User: The target is the protein component of ribonuclease P, the enzyme that trims the 5′ leader from precursor tRNA.

Target sequence: MLPAAHRMRRSDQFGQTVRTGVRTGKSTMVVHMTLNPESHDVPLVGFVVSKAVGNAVTRNLVKRRLRALSRAQLPTFPTGSHVVVRALPQAARSDFGQLELDFAACLRRNQRLLHQ

Starting minibinder, 72 residues: MRKLSREELEVLRFLYRRYKRSGDKDDFDFARQILSFFVSGGVPDDDFDFDKLDFNREELDRYFEEVLRENQ

The predicted pose of the binder on its target:
Amino acid sequence: MLPAAHRMRRSDQFGQTVRTGVRTGKSTMVVHMTLNPESHDVPLVGFVVSKAVGNAVTRNLVKRRLRALSRAQLPTFPTGSHVVVRALPQAARSDFGQLELDFAACLRRNQRLLHQ
Amino acid sequence: MRKLSREELEVLRFLYRRYKRSGDKDDFDFARQILSFFVSGGVPDDDFDFDKLDFNREELDRYFEEVLRENQ
Repeated sequence: MLPAAHRMRRSDQFGQTVRTGVRTGKSTMVVHMTLNPESHDVPLVGFVVSKAVGNAVTRNLVKRRLRALSRAQLPTFPTGSHVVVRALPQAARSDFGQLELDFAACLRRNQRLLHQ
Repeated sequence: MRKLSREELEVLRFLYRRYKRSGDKDDFDFARQILSFFVSGGVPDDDFDFDKLDFNREELDRYFEEVLRENQ
């Protein structure tokens, strides 16, 4: 479970991350990421899981999996990072292992782009 | 319809321009989803409905053109 302190809630945070952040897409998700190296704030993660993914049961399953993956990767996130994860319809048809591979690949590429 | 902040309008303008330039369904869906979030007051919880505004392309275009033009 992703702790509440790490959940992104504000529209300006989502908007800034999406507008100014780096972006990597895979078959199951798109991950946006910004880093403010001067910030001492804990990493924040926001999720976009829409009806394109499925019904409420399916959306809740996908959200739960993405939160678990985000929690597992939190130690790798720098302070001052904002991450927005958008589930694509394929996320509903993929197992947890595929989501994990896609998420890790998105994070790896985004972190490389942020340090260029 | 609630009034959007200047910052929210700039994000929506950015997303709208991307969608119009690309024609990509993914960019359309994302612009609509973020718009739904912003018009709802922009405070998500775990159950926020990103499809609250179930616009087709023509409806989304009309909405963006009205809102962005009126807030120039």

What is the site like?

Reply: It combines nonpolar side chains, including target Phe14, Val18 and Val48, with many basic ones, including Arg7, Arg9, Arg19, Arg23, Arg67 and Arg86. The binder covers it with two helices and the loop that follows them. All complexes here are modelled, and the binding outcomes are predictions drawn from them, not measurements.

User: What does the binder mutation F50I do?

Reply: Loop residue Phe50 rests against target Val48. With isoleucine, predicted affinity decreases. No reliable pose emerges, so it is only an inference that the smaller side chain covers Val48 less well.

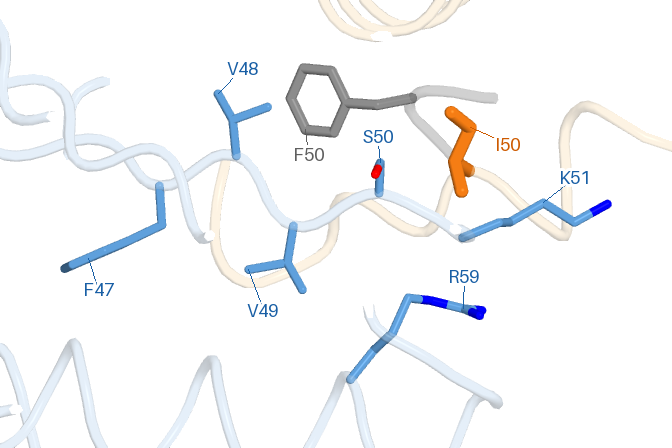
F50I, with the old side chain gray, the new one orange and target residues, including Phe47 and Val48, blue. Each close-up shows one of several predicted models, with close polar atoms joined by dashes; the text goes by what most predictions agree on, which may be fewer bonds.

User: And F37L, in the second helix?

Reply: Phe37 touches target Arg10, Ser11 and Phe14. Predicted affinity increases greatly, making this variant the current lead. Leucine keeps the Ser11 and Phe14 contacts, while binder Val43 gains a backbone hydrogen bond with target Arg9 and contact with Phe14. The smaller side chain may let the neighbouring loop settle better.

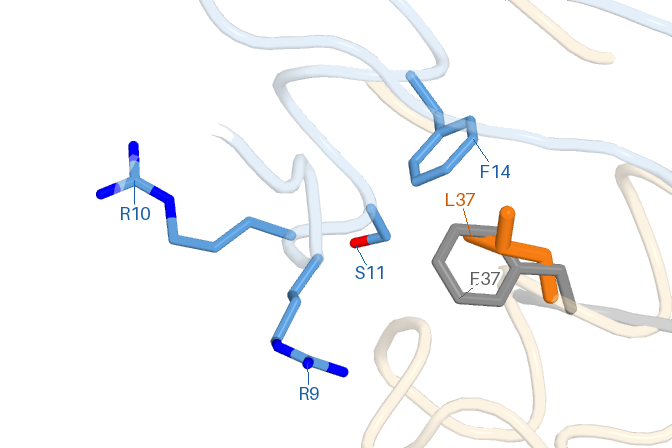
F37L beside target Arg9, Arg10, Ser11 and Phe14.

User: What about L37S at the same position?

Reply: Leu37 lies against target Ser11 and Phe14. Serine ranks far worse than the current lead, and the binder cannot be placed with confidence. A small polar group probably leaves the target's aromatic ring poorly covered.

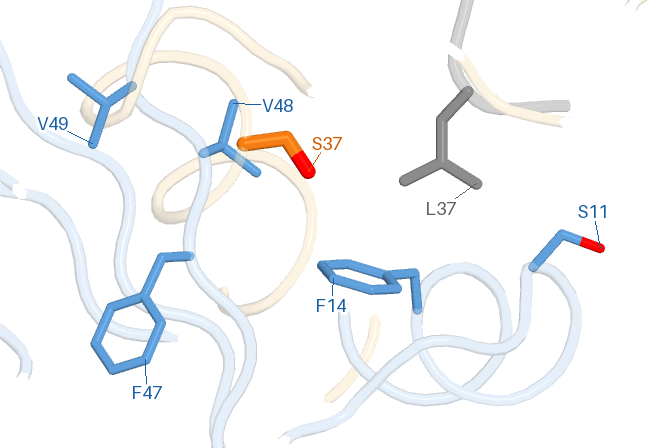
L37S laid onto the earlier pose, near target Ser11 and Phe14.

User: How do E10V and D45L fare together?

Reply: Glu10 in the first helix grazes target Arg19, and loop residue Asp45 grazes target Arg9. The modelled interface deteriorates. Val10 meets Arg19, but Leu45 finds no lasting partner, and binder Val43 loses its backbone bond. Removing two acids may be costly near so basic a surface, though their effects cannot be separated.

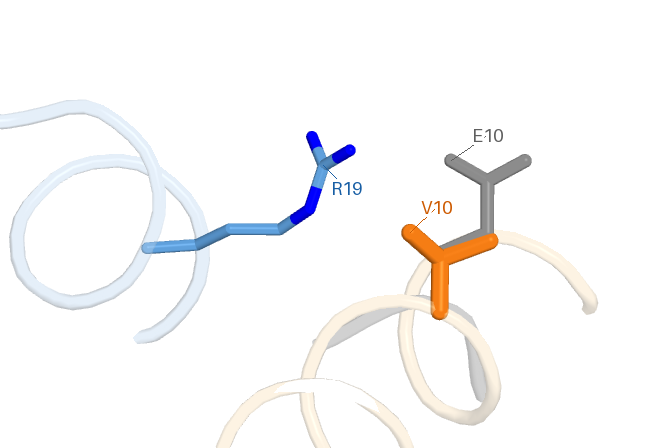
E10V beside target Arg19.

User: Suppose the step is F30Q with F38T?

Reply: Both sit in the second helix, Phe30 against target Val18, His32 and Arg86, and Phe38 against target Ser11 and Gly15. Predicted affinity decreases sharply, with no dependable pose. Lost nonpolar bulk is a plausible cause, but either mutation could be responsible.

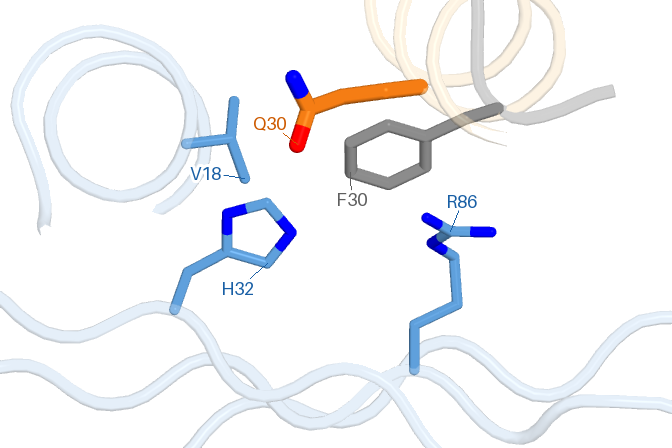
F30Q laid onto the earlier pose, with target Val18, His32 and Arg86.

User: What happens with P44V?

Reply: In the loop, Pro44 hydrogen-bonds through its backbone to target Arg9. The modelled interface improves, so the current lead now carries F37L and P44V. Val44 contacts target Arg9 and Phe14 and takes over from binder Val43 in pairing with the Arg9 backbone. Unlike proline, valine has a backbone NH and favors extended conformations, which may suit this pairing.

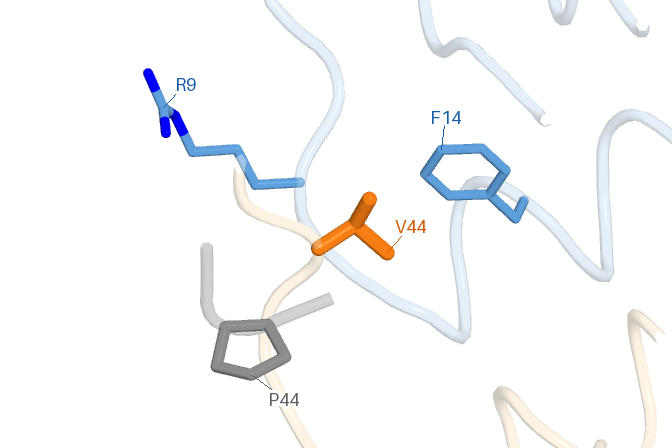
P44V with target Arg9 and Phe14, the old binder laid onto the new pose.

User: And V11E, in the first helix?

Reply: Val11 sits against target Gly15 and Arg19. Glutamate is expected to reduce affinity greatly. It keeps those contacts and even adds a salt bridge to Arg19 and a hydrogen bond to the target's Gln16 backbone, so contacts do not explain the result. Stripping water from a partly buried charge may cost more than the new bonds repay.

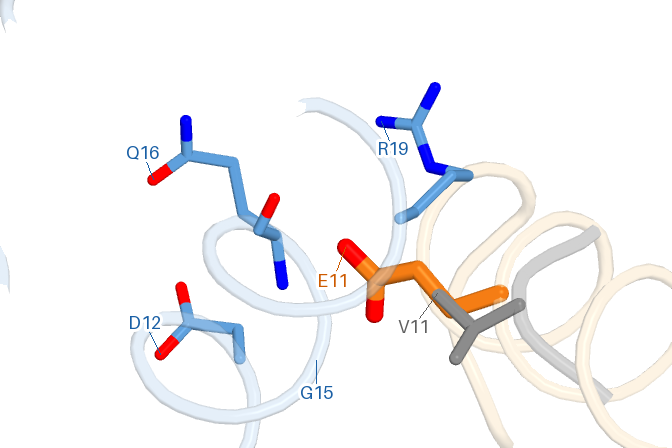
V11E among target Asp12, Gly15, Gln16 and Arg19.

User: What of D26E combined with L37Y?

Reply: Asp26, in the second helix, forms a salt bridge with target Arg86, while Leu37 meets target Ser11 and Phe14. The pair ranks far worse and yields no trustworthy pose. Tyrosine may be too bulky, consistent with leucine outranking phenylalanine, but the longer acid could also contribute.

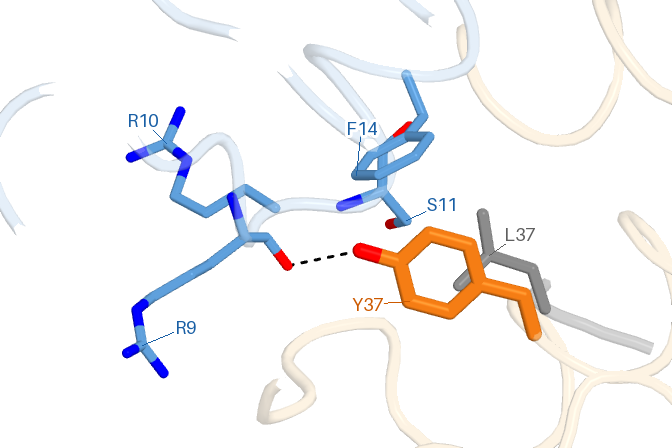
L37Y near target Arg9, Arg10, Ser11 and Phe14.

User: How does Q33K compare?

Reply: Gln33, in the second helix, touches target Val48 and hydrogen-bonds to Ser50. There is a large decrease in predicted affinity. Lysine still touches both but lacks the hydrogen bond, and its positive charge is probably unwelcome on this basic surface.

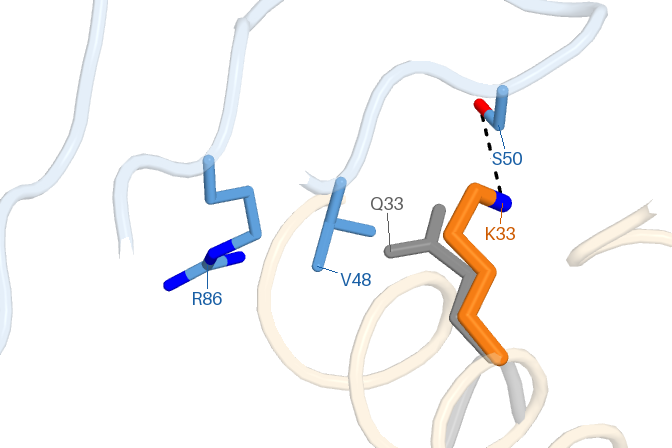
Q33K with target Val48, Ser50 and Arg86.

User: And L37P?

Reply: Leu37 covers target Ser11 and Phe14 from within a helix. Proline ranks far worse, leaving the binder's placement uncertain. It cannot donate a helical backbone hydrogen bond, so it likely distorts the helix besides removing leucine's packing.

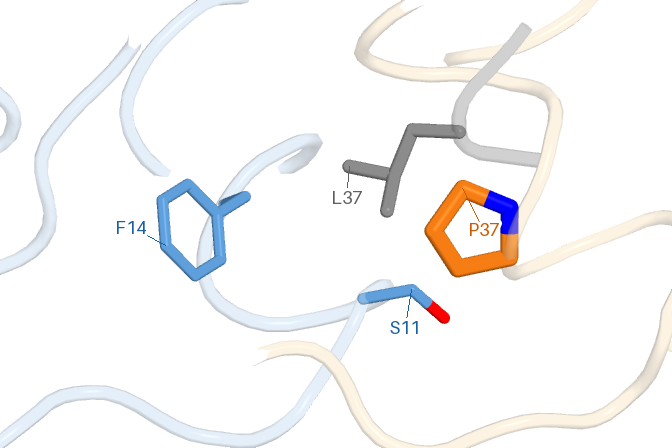
L37P beside target Ser11 and Phe14.

User: What do R18Q and Q33H do together?

Reply: Arg18, in the first helix, lies against the similarly charged target Arg23, and Gln33 bonds to target Ser50. The modelled interface deteriorates markedly. Gln18 gains a hydrogen bond to Arg23, but His33 makes none to Ser50, and binder Phe50 leaves target Val48. Those losses may outweigh any relief from charge repulsion, although neither mutation is isolated.

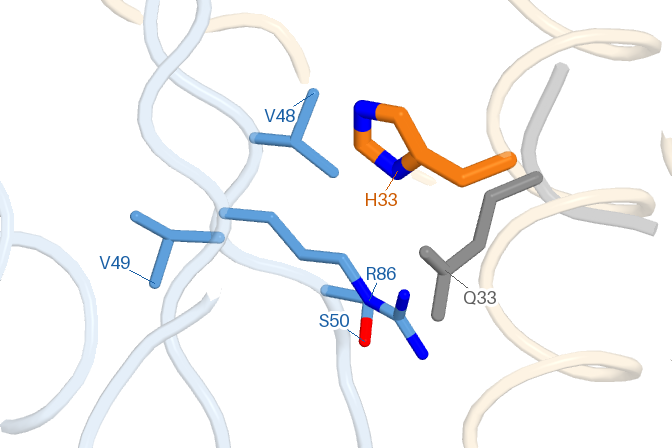
Q33H near target Val48, Val49, Ser50 and Arg86.

User: Where does F38K rank?

Reply: Phe38, in the second helix, rests on target Ser11 and Gly15. Lysine ranks far worse than the current lead, and the binder's position is too uncertain to read new contacts from. Glycine leaves the target's backbone exposed, and a flat ring probably covers that patch better than a flexible, positively charged chain.

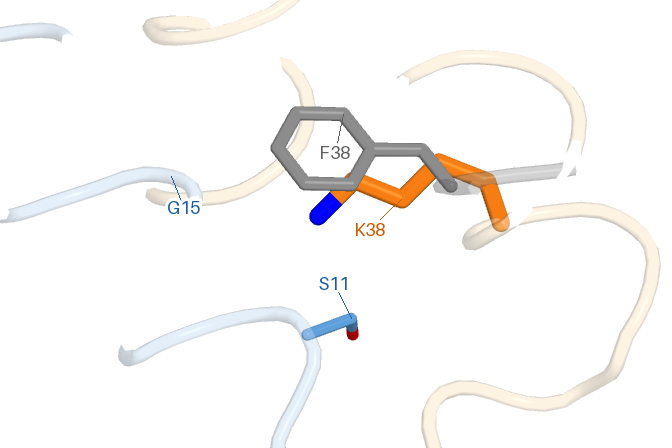
F38K beside target Ser11 and Gly15.

User: What about D46Y in the loop?

Reply: Asp46 forms salt bridges with target Arg7 and Arg67, and its backbone bonds to target Lys63. Predicted affinity decreases. Tyrosine preserves the backbone bond and leans on Lys63 and Arg67, but that packing apparently cannot replace the charge pairing.

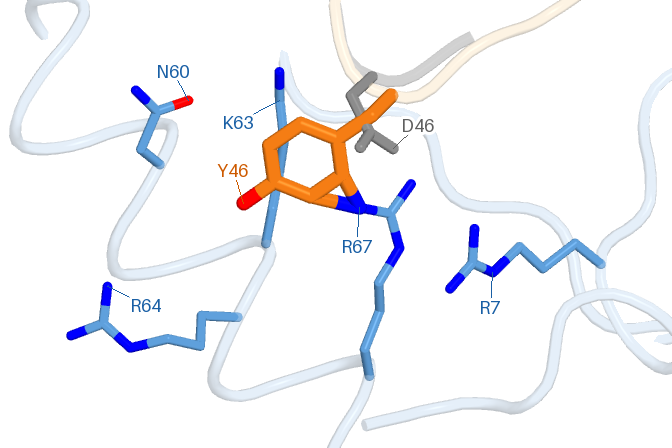
D46Y among target Arg7, Lys63 and Arg67.

User: How does a step with Q33V and D51E turn out?

Reply: Gln33 bonds to target Ser50, while loop residue Asp51 touches target Ser50 and Lys51 and bonds to the latter's backbone. The combination ranks worse. Glu51 retains that bond, but Val33 only brushes target Val48 and Ser50. Losing glutamine's reach and hydrogen bond may matter, perhaps cushioned by a new bond from binder Asp29 to Ser50, but the two mutations cannot be judged apart.

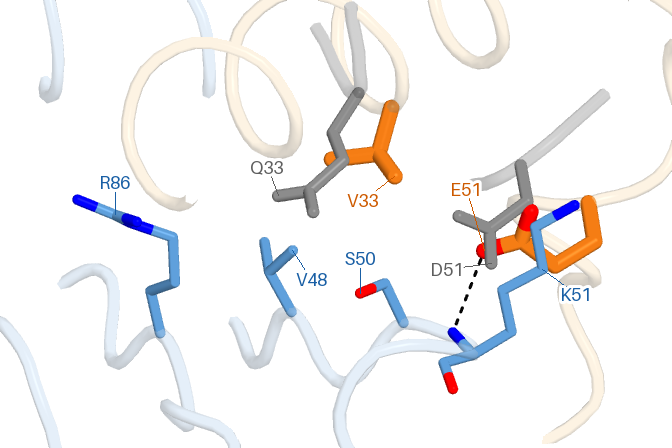
D51E and Q33V with target Val48, Ser50, Lys51 and Arg86.

User: And D49W?

Reply: Loop residue Asp49 makes only glancing contact with target Lys51. Tryptophan is expected to reduce affinity substantially, and there is no reliable pose to explain why. The acid may support the loop's shape or its attraction to the basic site, or the large ring may not fit.

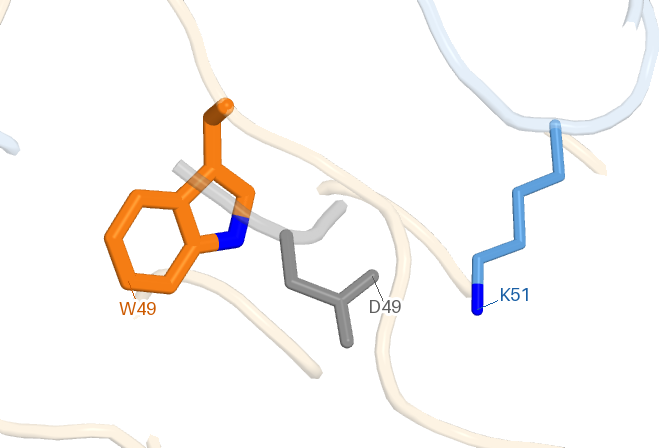
D49W laid onto the earlier pose, beside target Lys51.

User: How do F30L and V43E fare?

Reply: Phe30 contacts target Val18, His32 and Arg86, and loop residue Val43 touches target Arg9. Predicted affinity increases, and both mutations join the current lead. Leu30 keeps Val18 and Arg86, and binder Ile34 now reaches Val18 too. Glu43 lies against Arg9 without a modelled salt bridge. Closer helix packing, added negative charge or both could account for the gain.

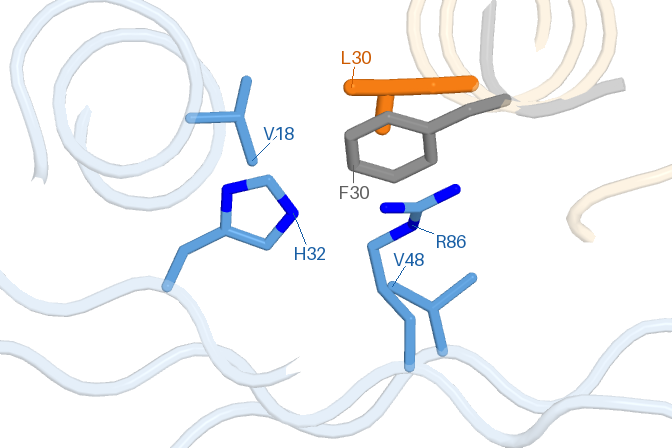
F30L with target Val18, His32, Val48 and Arg86.

User: What follows from D26I with D51W?

Reply: Asp26 pairs with target Arg86, and Asp51 bonds to the backbone of target Lys51. The variant ranks far worse. Ile26 offers Arg86 only a backbone hydrogen bond, and Trp51 touches target Ser50 and Lys51 without bonding. Losing both acids probably hurts, in unknown shares.

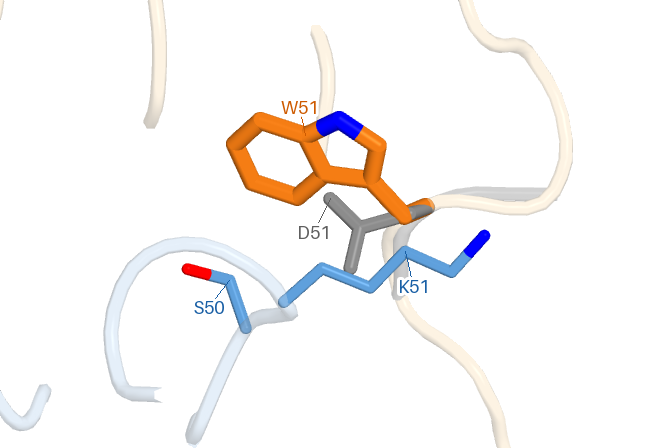
D51W beside target Ser50 and Lys51.

User: And V11A with Q33M?

Reply: Val11 meets target Gly15 and Arg19, while Gln33 touches target Val48 and bonds to Ser50. Predicted affinity decreases. Alanine keeps the same partners with less bulk, and methionine contacts target Val48, Ser50 and Arg86 without the hydrogen bond. Either change may be responsible.

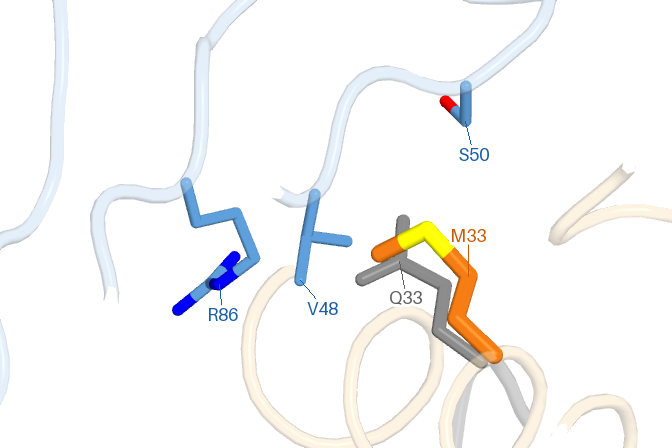
Q33M near target Val48, Ser50 and Arg86.

User: Which design ranks best overall?

Reply: The one carrying F30L, F37L, V43E and P44V, whose modelled interface is confident and ranks far better than the start.

Its sequence: MRKLSREELEVLRFLYRRYKRSGDKDDFDLARQILSLFVSGGEVDDDFDFDKLDFNREELDRYFEEVLRENQ

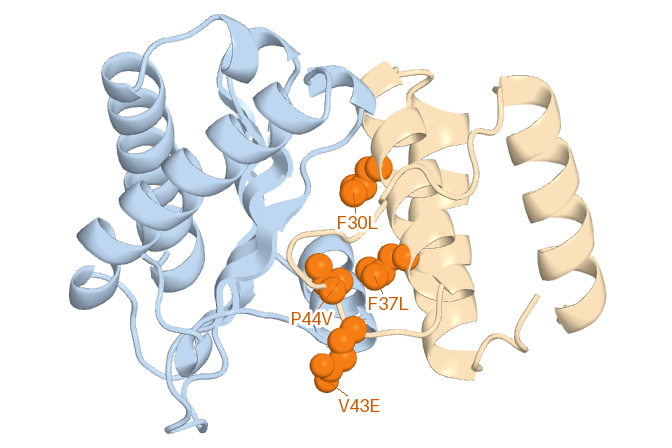
The whole complex, target pale blue and binder pale orange, with side chains that differ from the start as orange spheres.

User: What does this target want from a binder?

Reply: The predictions favor a nonpolar core of moderate bulk: binder Leu37 on target Ser11 and Phe14, Leu30 and Ile34 on target Val18, and Val11 on target Gly15 and Arg19. They also favor keeping binder Phe38 and Phe50, with valine at position 44 to pair with the target's Arg9 backbone.

Around that core, they favor binder Gln33 for its bond to target Ser50, and aspartates at binder positions 26, 27, 46, 49 and 51 facing the basic surface. They disfavor serine, proline or aromatic rings at 37, lysine at 33 or 38, glutamate at 11, and trading the loop's acids for bulky uncharged side chains.